# Design review: a minibinder against a GYD domain-containing protein

Target sequence: MPLYVMLANLTGRGRRMGHDNPNLLSEAAAAVETPSGRILTQYAVLGRYDFVIITEAADNQSAVRLSLELGLTAGLNIETLPALHIGVLSDEEHISVLRDAGVALNLPTGPDESDATDDWRIPDQPA

Starting binder: SDEDDRKIVGLFKEMLAAVDAVEGGPISDADLRELESLFNKANGTESPDIAEVYANQFLAIIAGV

The two are predicted to dock like this:
Amino acid sequence: MPLYVMLANLTGRGRRMGHDNPNLLSEAAAAVETPSGRILTQYAVLGRYDFVIITEAADNQSAVRLSLELGLTAGLNIETLPALHIGVLSDEEHISVLRDAGVALNLPTGPDESDATDDWRIPDQPA
Amino acid sequence: SDEDDRKIVGLFKEMLAAVDAVEGGPISDADLRELESLFNKANGTESPDIAEVYANQFLAIIAGV
């Protein structure tokens, strides 16, 4: 499916919702996932944006739906950028790597990496 | 206020339902950008009246795709 980069900021309502529910973002990400649109990975970032969210969606309608549903559910303002991967991998190969690597190549989670792979679900959906 | 937040959330649900109801053609990159900009303006205010102005513009665009 086509790749989208979603640049997100918390709204005032989103900060209030997150104060009341610290798991809000991970619950929203799981709840919005469909066969036509899902989150591949996400980052909390510093600077102008609060999050960078990499998604795949069947088309722009599916991407808009995903963006709005995340915005409603997690209290986010999102700027969605239709994107192409730049590199030696095709878009499909790149997306497959993101899906399969539940632990990004730079995110070790402990001394036993095999256990970390089983327990590490970011940016995957909660169990 | 809670009533204001509830009105604004109602507008968001209406916009989301309108996106789900699109049957016609693909949404263009330009329409995606404009629709999302209007949603963000509606979401970025505490005023239900202002949010409704942006939501109505959103709904007018989505009805035309």
């Amino acid at each position: 499916m086509p790749l989208y980069v979603m640049l997100a900021n918390l709204t005032g309502r989103g900060r209030r919702m997150g104060h009341d529910n610290p798991n809000l973002l991970s619950e929203a990400a799981a709840a919005v996932e469909t066969p036509s649109g899902r989150i591949l990975t996400q980052y909390a970032v510093l600077g102008r944006y609060d999050f960078v969210i990499i998604t795949e969606a069947a088309d722009n309608q599916s991407a808009v739906r995903l963006s709005l549903e995340l915005g409603l559910t997690a209290g986010l303002n999102i700027e969605t950028l239709p994107a192409l991967h730049i590199g030696v991998l095709s878009d499909e190969e790149h997306i497959s790597v993101l899906r399969d690597a539940g632990v990004a190549l730079n995110l070790p989670t402990g001394p036993d990496e095999s256990d970390a792979t089983d327990d590490w679900r970011i940016p995957d959906q909660p169990a | 206020s809670d009533e204001d937040d509830r009105k604004i959330v109602g507008l968001f649900k209406e916009m989301l339902a309108a996106v789900d109801a699109v049957e016609g053609g693909p949404i263009s990159d330009a329409d995606l950008r404009e629709l999302e900009s209007l949603f963000n303006k509606a979401n970025g205010t505490e005023s239900p009246d202002i949010a409704e102005v942006y939501a109505n513009q959103f709904l007018a665009i989505i009805a035309g795709v």

The site on the GYD domain-containing protein centred on a helix running from N60 to L72, which offered the hydrophobic side chains V64, L68 and L72 among polar ones. Beside it lay a target strand, L76 to T80, and the target arginines R13 and R16. The 65-residue binder met this surface mainly through its first two helices and the loop joining them.

All structures and binding outcomes here came from computation, and none was measured. Each mutant carried one swap in the binder and was compared with the reference, the best design up to that point.

## The loop beside target Q61

With V22→Y, predicted affinity rose, and the mutant became the reference. Valine and tyrosine both lay against target Q61 and hydrogen-bonded to it through their backbone. The larger ring may have covered the glutamine better, but the contacts showed no clear cause.

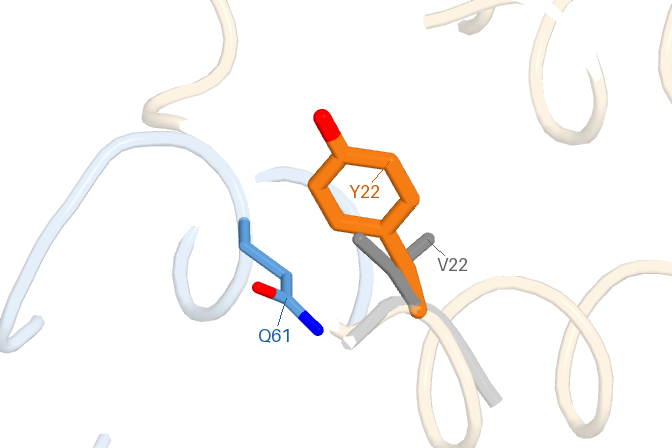
V22→Y beside target Q61, with the old side chain in gray, the new one in orange and the target in blue. Dashes in these pictures mark polar contacts in a single prediction; the discussion ignores those that don't recur across predictions.

Next door, E23→M left predicted affinity about level and was not kept. Neither glutamate nor methionine held a lasting contact with the target, which probably explains why the charge mattered little.

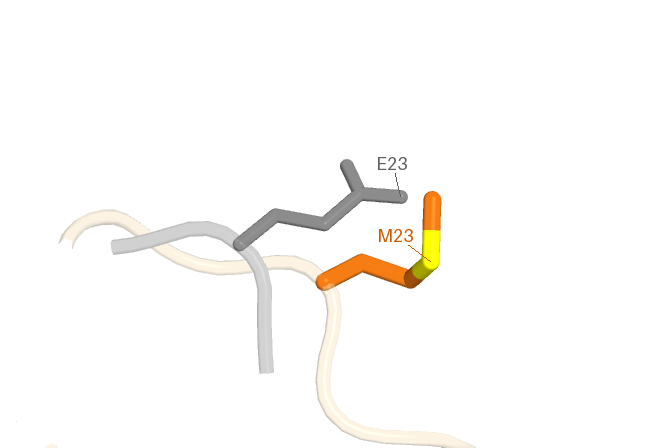
E23→M, with no target residue near enough to draw.

## Helix 2 and the target strand

E36→N was expected to reduce affinity sharply. The glutamate had hydrogen-bonded to target S67 and T80 and to the T80 backbone, while resting along I78, E79 and T80. Asparagine still touched E79 and T80 but made none of those bonds, probably because it was too short to reach.

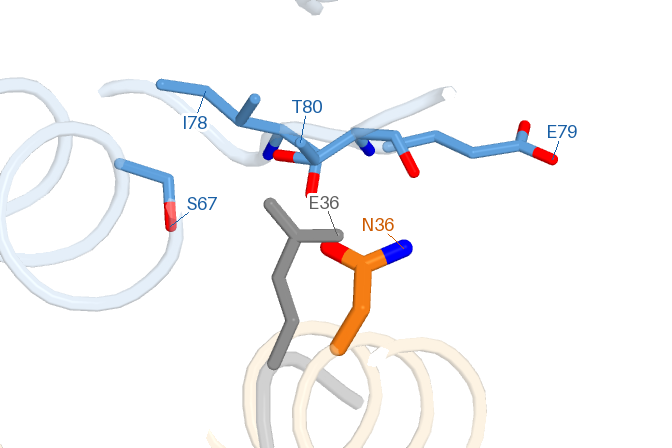
E36→N with target S67, I78, E79 and T80.

The modelled interaction also became much weaker with E36→K. Lysine reached target S67 and bonded to the I78 backbone, yet the original hydrogen bonds were gone. Length alone seemed insufficient: a carboxylate accepts hydrogen bonds from hydroxyls and backbone amides, whereas lysine's ammonium group can only donate them.

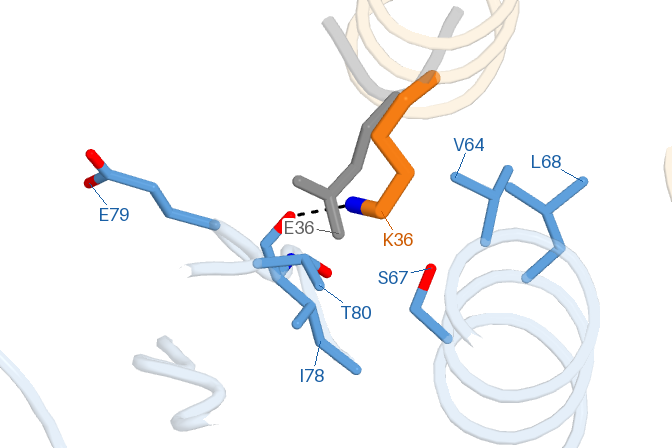
E36→K among target V64, S67, L68 and I78 to T80.

## The loop near target N60

I27→L was predicted to be harmless but brought no gain, so isoleucine stayed. Leucine preserved the backbone hydrogen bond to target N60 and the packing against Q61, though it no longer packed against N60. A similarly sized hydrophobic residue appeared to serve about as well.

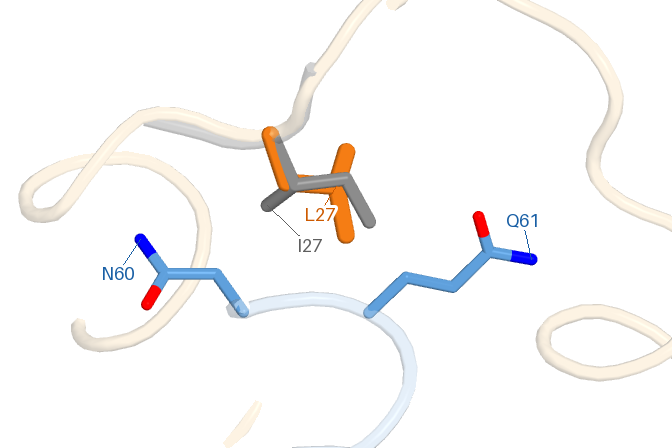
I27→L next to target N60 and Q61.

S28→T made little difference to predicted affinity and was set aside. Serine had only grazed target N60, while threonine formed a backbone hydrogen bond to it. An added bond at a loop may largely replace one to water, leaving little net benefit.

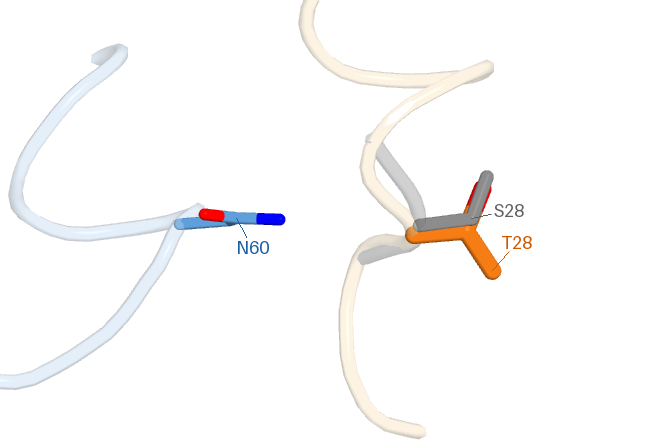
S28→T alongside target N60.

## Around the target arginines

Predicted affinity fell with N43→W, near the end of binder helix 2. Asparagine had hydrogen-bonded to target R13 and N77 and to the backbones of G71 and L76. Tryptophan spread over R13, G71, L72 and G75 and still bonded to R13 and G71, but lost the links to L76 and N77. The added surface apparently did not compensate for a small amide's hold on the strand.

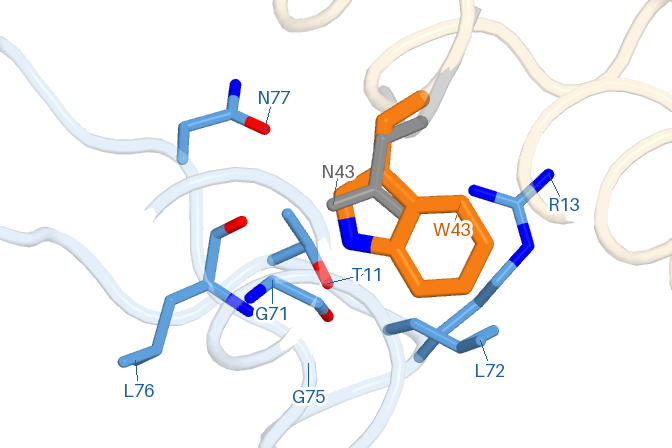
N43→W surrounded by target T11, R13, G71, L72, G75, L76 and N77.

In helix 1, D20→E left the modelled interaction essentially as strong as before, and the reference stood. Glutamate remained against target R65, but lost aspartate's salt bridge to it and came near the like-charged target E69. Both changes looked unfavourable, so the contacts did not account for the neutral result.

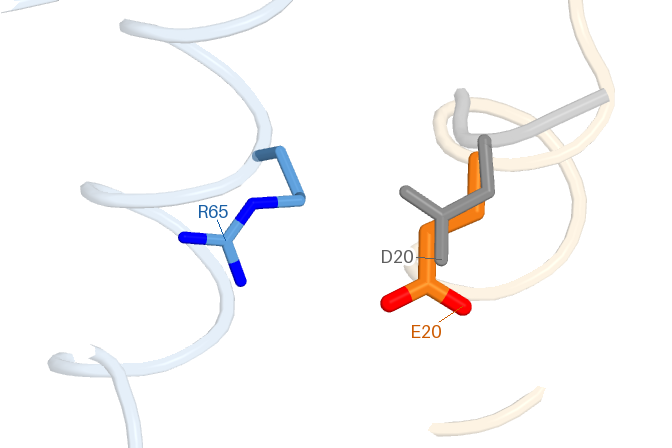
D20→E facing target R65.

## The loop and the adjoining helix 2

S28→N was predicted to be neutral and was not adopted. Like serine, asparagine merely brushed target N60. Together with the threonine result, this suggested little preference among small polar residues here.

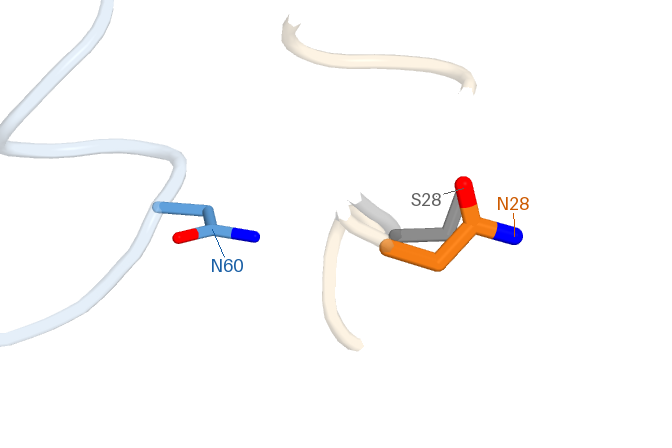
S28→N near target N60.

E36→R was predicted to be very harmful. Arginine leaned on target V64 and T80 without reproducing glutamate's hydrogen bonds to S67 and T80. As with lysine, the likely problem was a positively charged donor in a place suited to an acceptor.

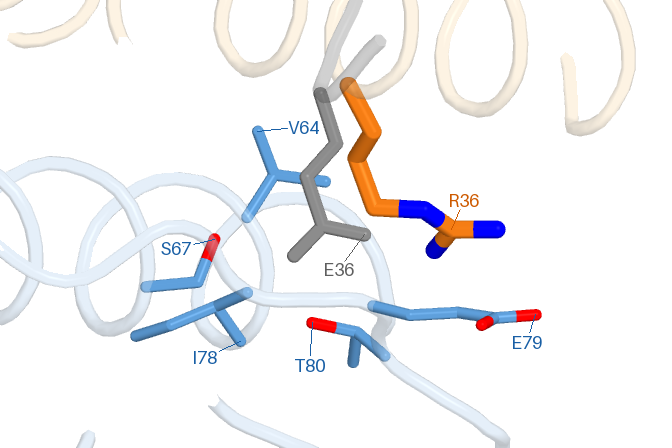
E36→R with target V64, S67 and I78 to T80.

A steep fall in predicted affinity followed I27→Q. Isoleucine had packed against target N60 and Q61 and made a backbone bond to N60, whereas glutamine kept no stable contact. Binder Y22 also stopped packing against target Q61. Since leucine had been tolerated, hydrophobic character here probably helped to seat the loop.

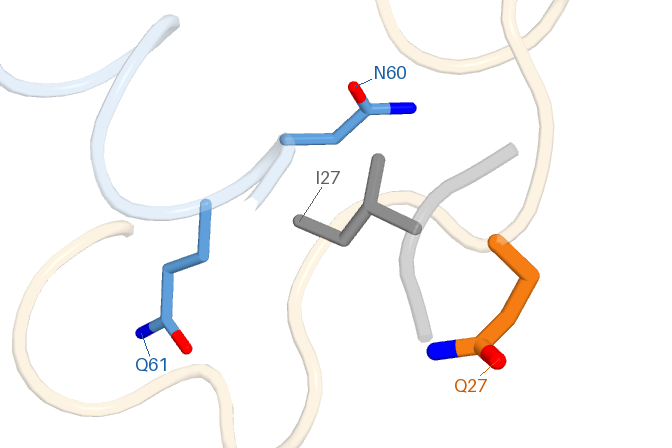
I27→Q by target N60 and Q61.

## Along target S67, L68 and L72

F12→L, in binder helix 1, was expected to enhance affinity greatly, and this mutant, which retained Y22, became the reference. Both side chains rested on target L72. Elsewhere, binder D5 and V9 gained contact with target R13 and D5 formed a salt bridge with target R16, while binder V19 and D20 lost some contacts.

The smaller leucine may have let the helix settle more comfortably against the target. The same surrounding changes had accompanied E36→K, however, so they could not explain the gain by themselves.

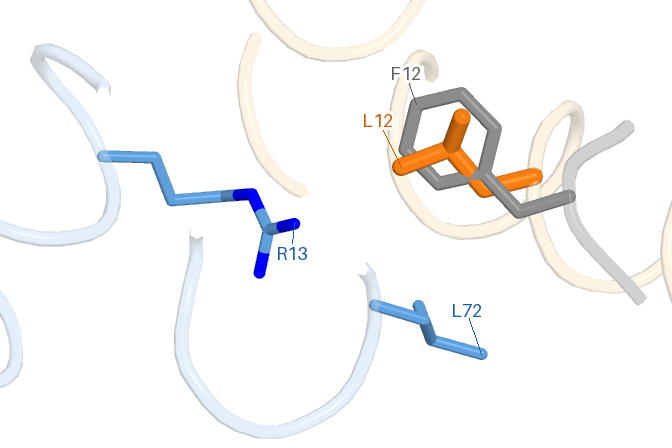
F12→L with target R13 and L72.

Tried on this new reference, E36→R lowered predicted affinity, though less severely than before. Arginine now bonded to the backbone of target T80 and lay against that residue, but glutamate's bonds to the S67 and T80 side chains were again missing. Those hydroxyls still seemed better served by a carboxylate.

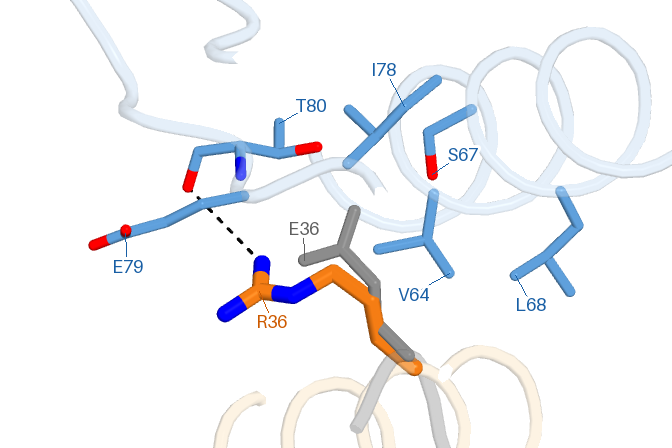
E36→R amid target V64, S67, L68 and I78 to T80.

The modelled interaction weakened with F39→K in helix 2. Phenylalanine had rested on target L68. Lysine kept that contact, touched S67 and bonded to the I78 backbone. Placing a charge beside a hydrophobic patch probably cost more than the new contacts returned.

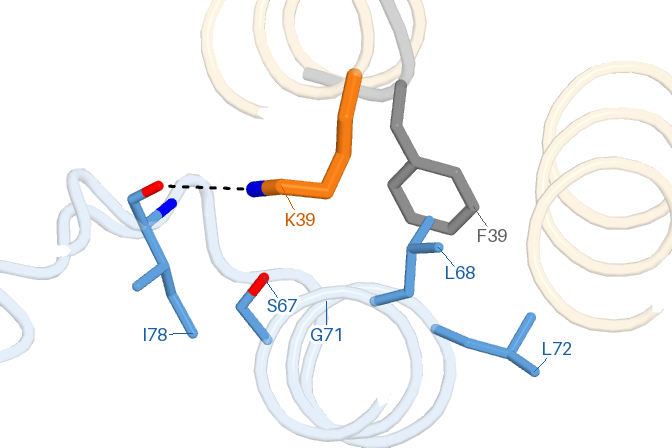
F39→K with target S67, L68, G71, L72 and I78.

L12→Y produced a large drop in predicted affinity. Tyrosine still met target L72 and also reached target R13, while binder K13 lost its contact with L72. Both aromatic residues tried at position 12 fared far worse than leucine, suggesting that a bulky, flat ring fitted poorly.

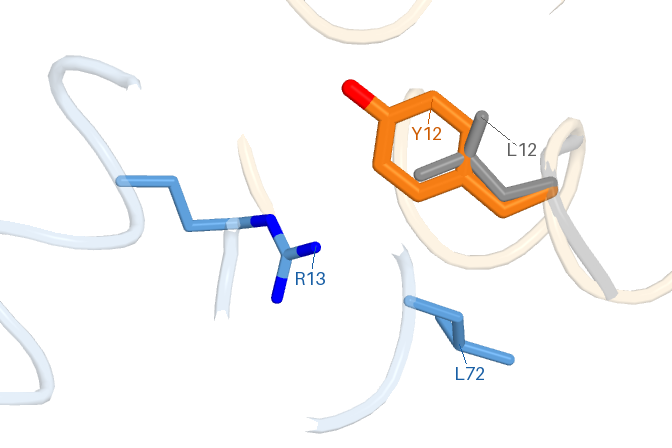
L12→Y shown with target R13 and L72.

## The loop proline

P26→Q was expected to reduce affinity substantially. Proline had made only glancing contact with target Q61, and glutamine made no persistent contact, but the binder shifted on the target. Binder I27 lost its hold on target Q61 and binder D29 its hydrogen bond to target N60, while helix 1 gained contacts with target L68. Proline restricts backbone motion, so its role was probably to shape the loop for its neighbours.

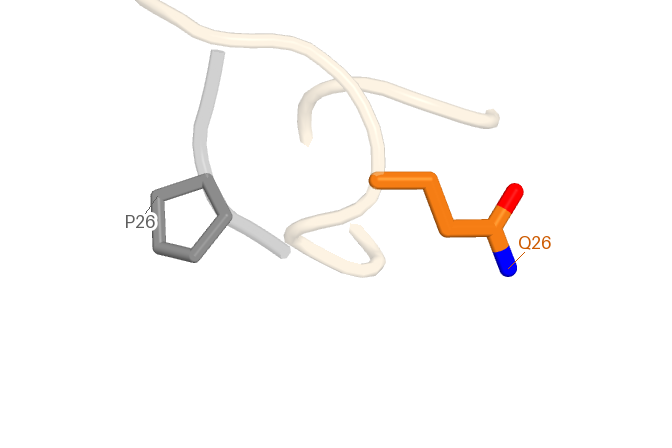
P26→Q with the old binder laid onto the new pose and no target residue close enough to draw.

## The interface as a whole

The best design carried V22→Y and F12→L, and its predicted affinity was far above that of the start. Its interface was modelled with confidence.

Final binder: SDEDDRKIVGLLKEMLAAVDAYEGGPISDADLRELESLFNKANGTESPDIAEVYANQFLAIIAGV

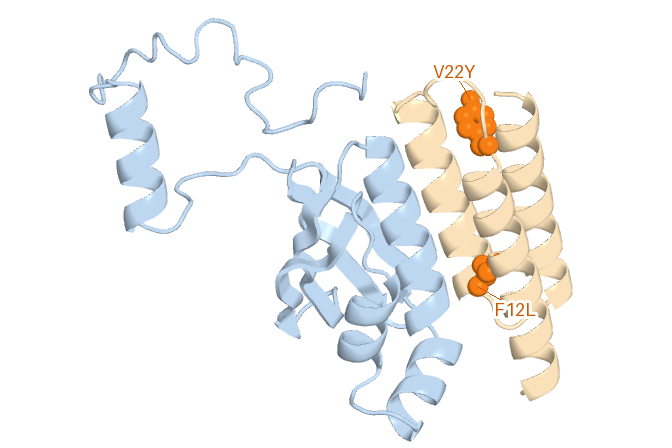
The final complex, with the target in pale blue, the binder in pale orange and the side chains from V22→Y and F12→L as orange spheres.

Along the target helix, the predictions favoured hydrophobic side chains of suitable size: leucine at binder position 12 against target L72, and phenylalanine at 39 against target L68. Toward the strand they favoured well-placed polar groups, with binder E36 bonding to target S67 and T80 and binder N43 bonding to the target backbone. In the final model, binder D5 and E46 also paired with target R16, although neither was varied.

In the binder loop, the predictions favoured proline at 26 and isoleucine or leucine at 27. Tyrosine was preferred to valine at 22 when tested, though it showed no steady target contact in the final model. Positions 20, 23 and 28 tolerated the swaps tried. The changes to avoid, on these predictions, were an aromatic ring at 12, glutamine at 26 or 27, a shorter amide or a positive charge at 36, lysine at 39 and tryptophan at 43.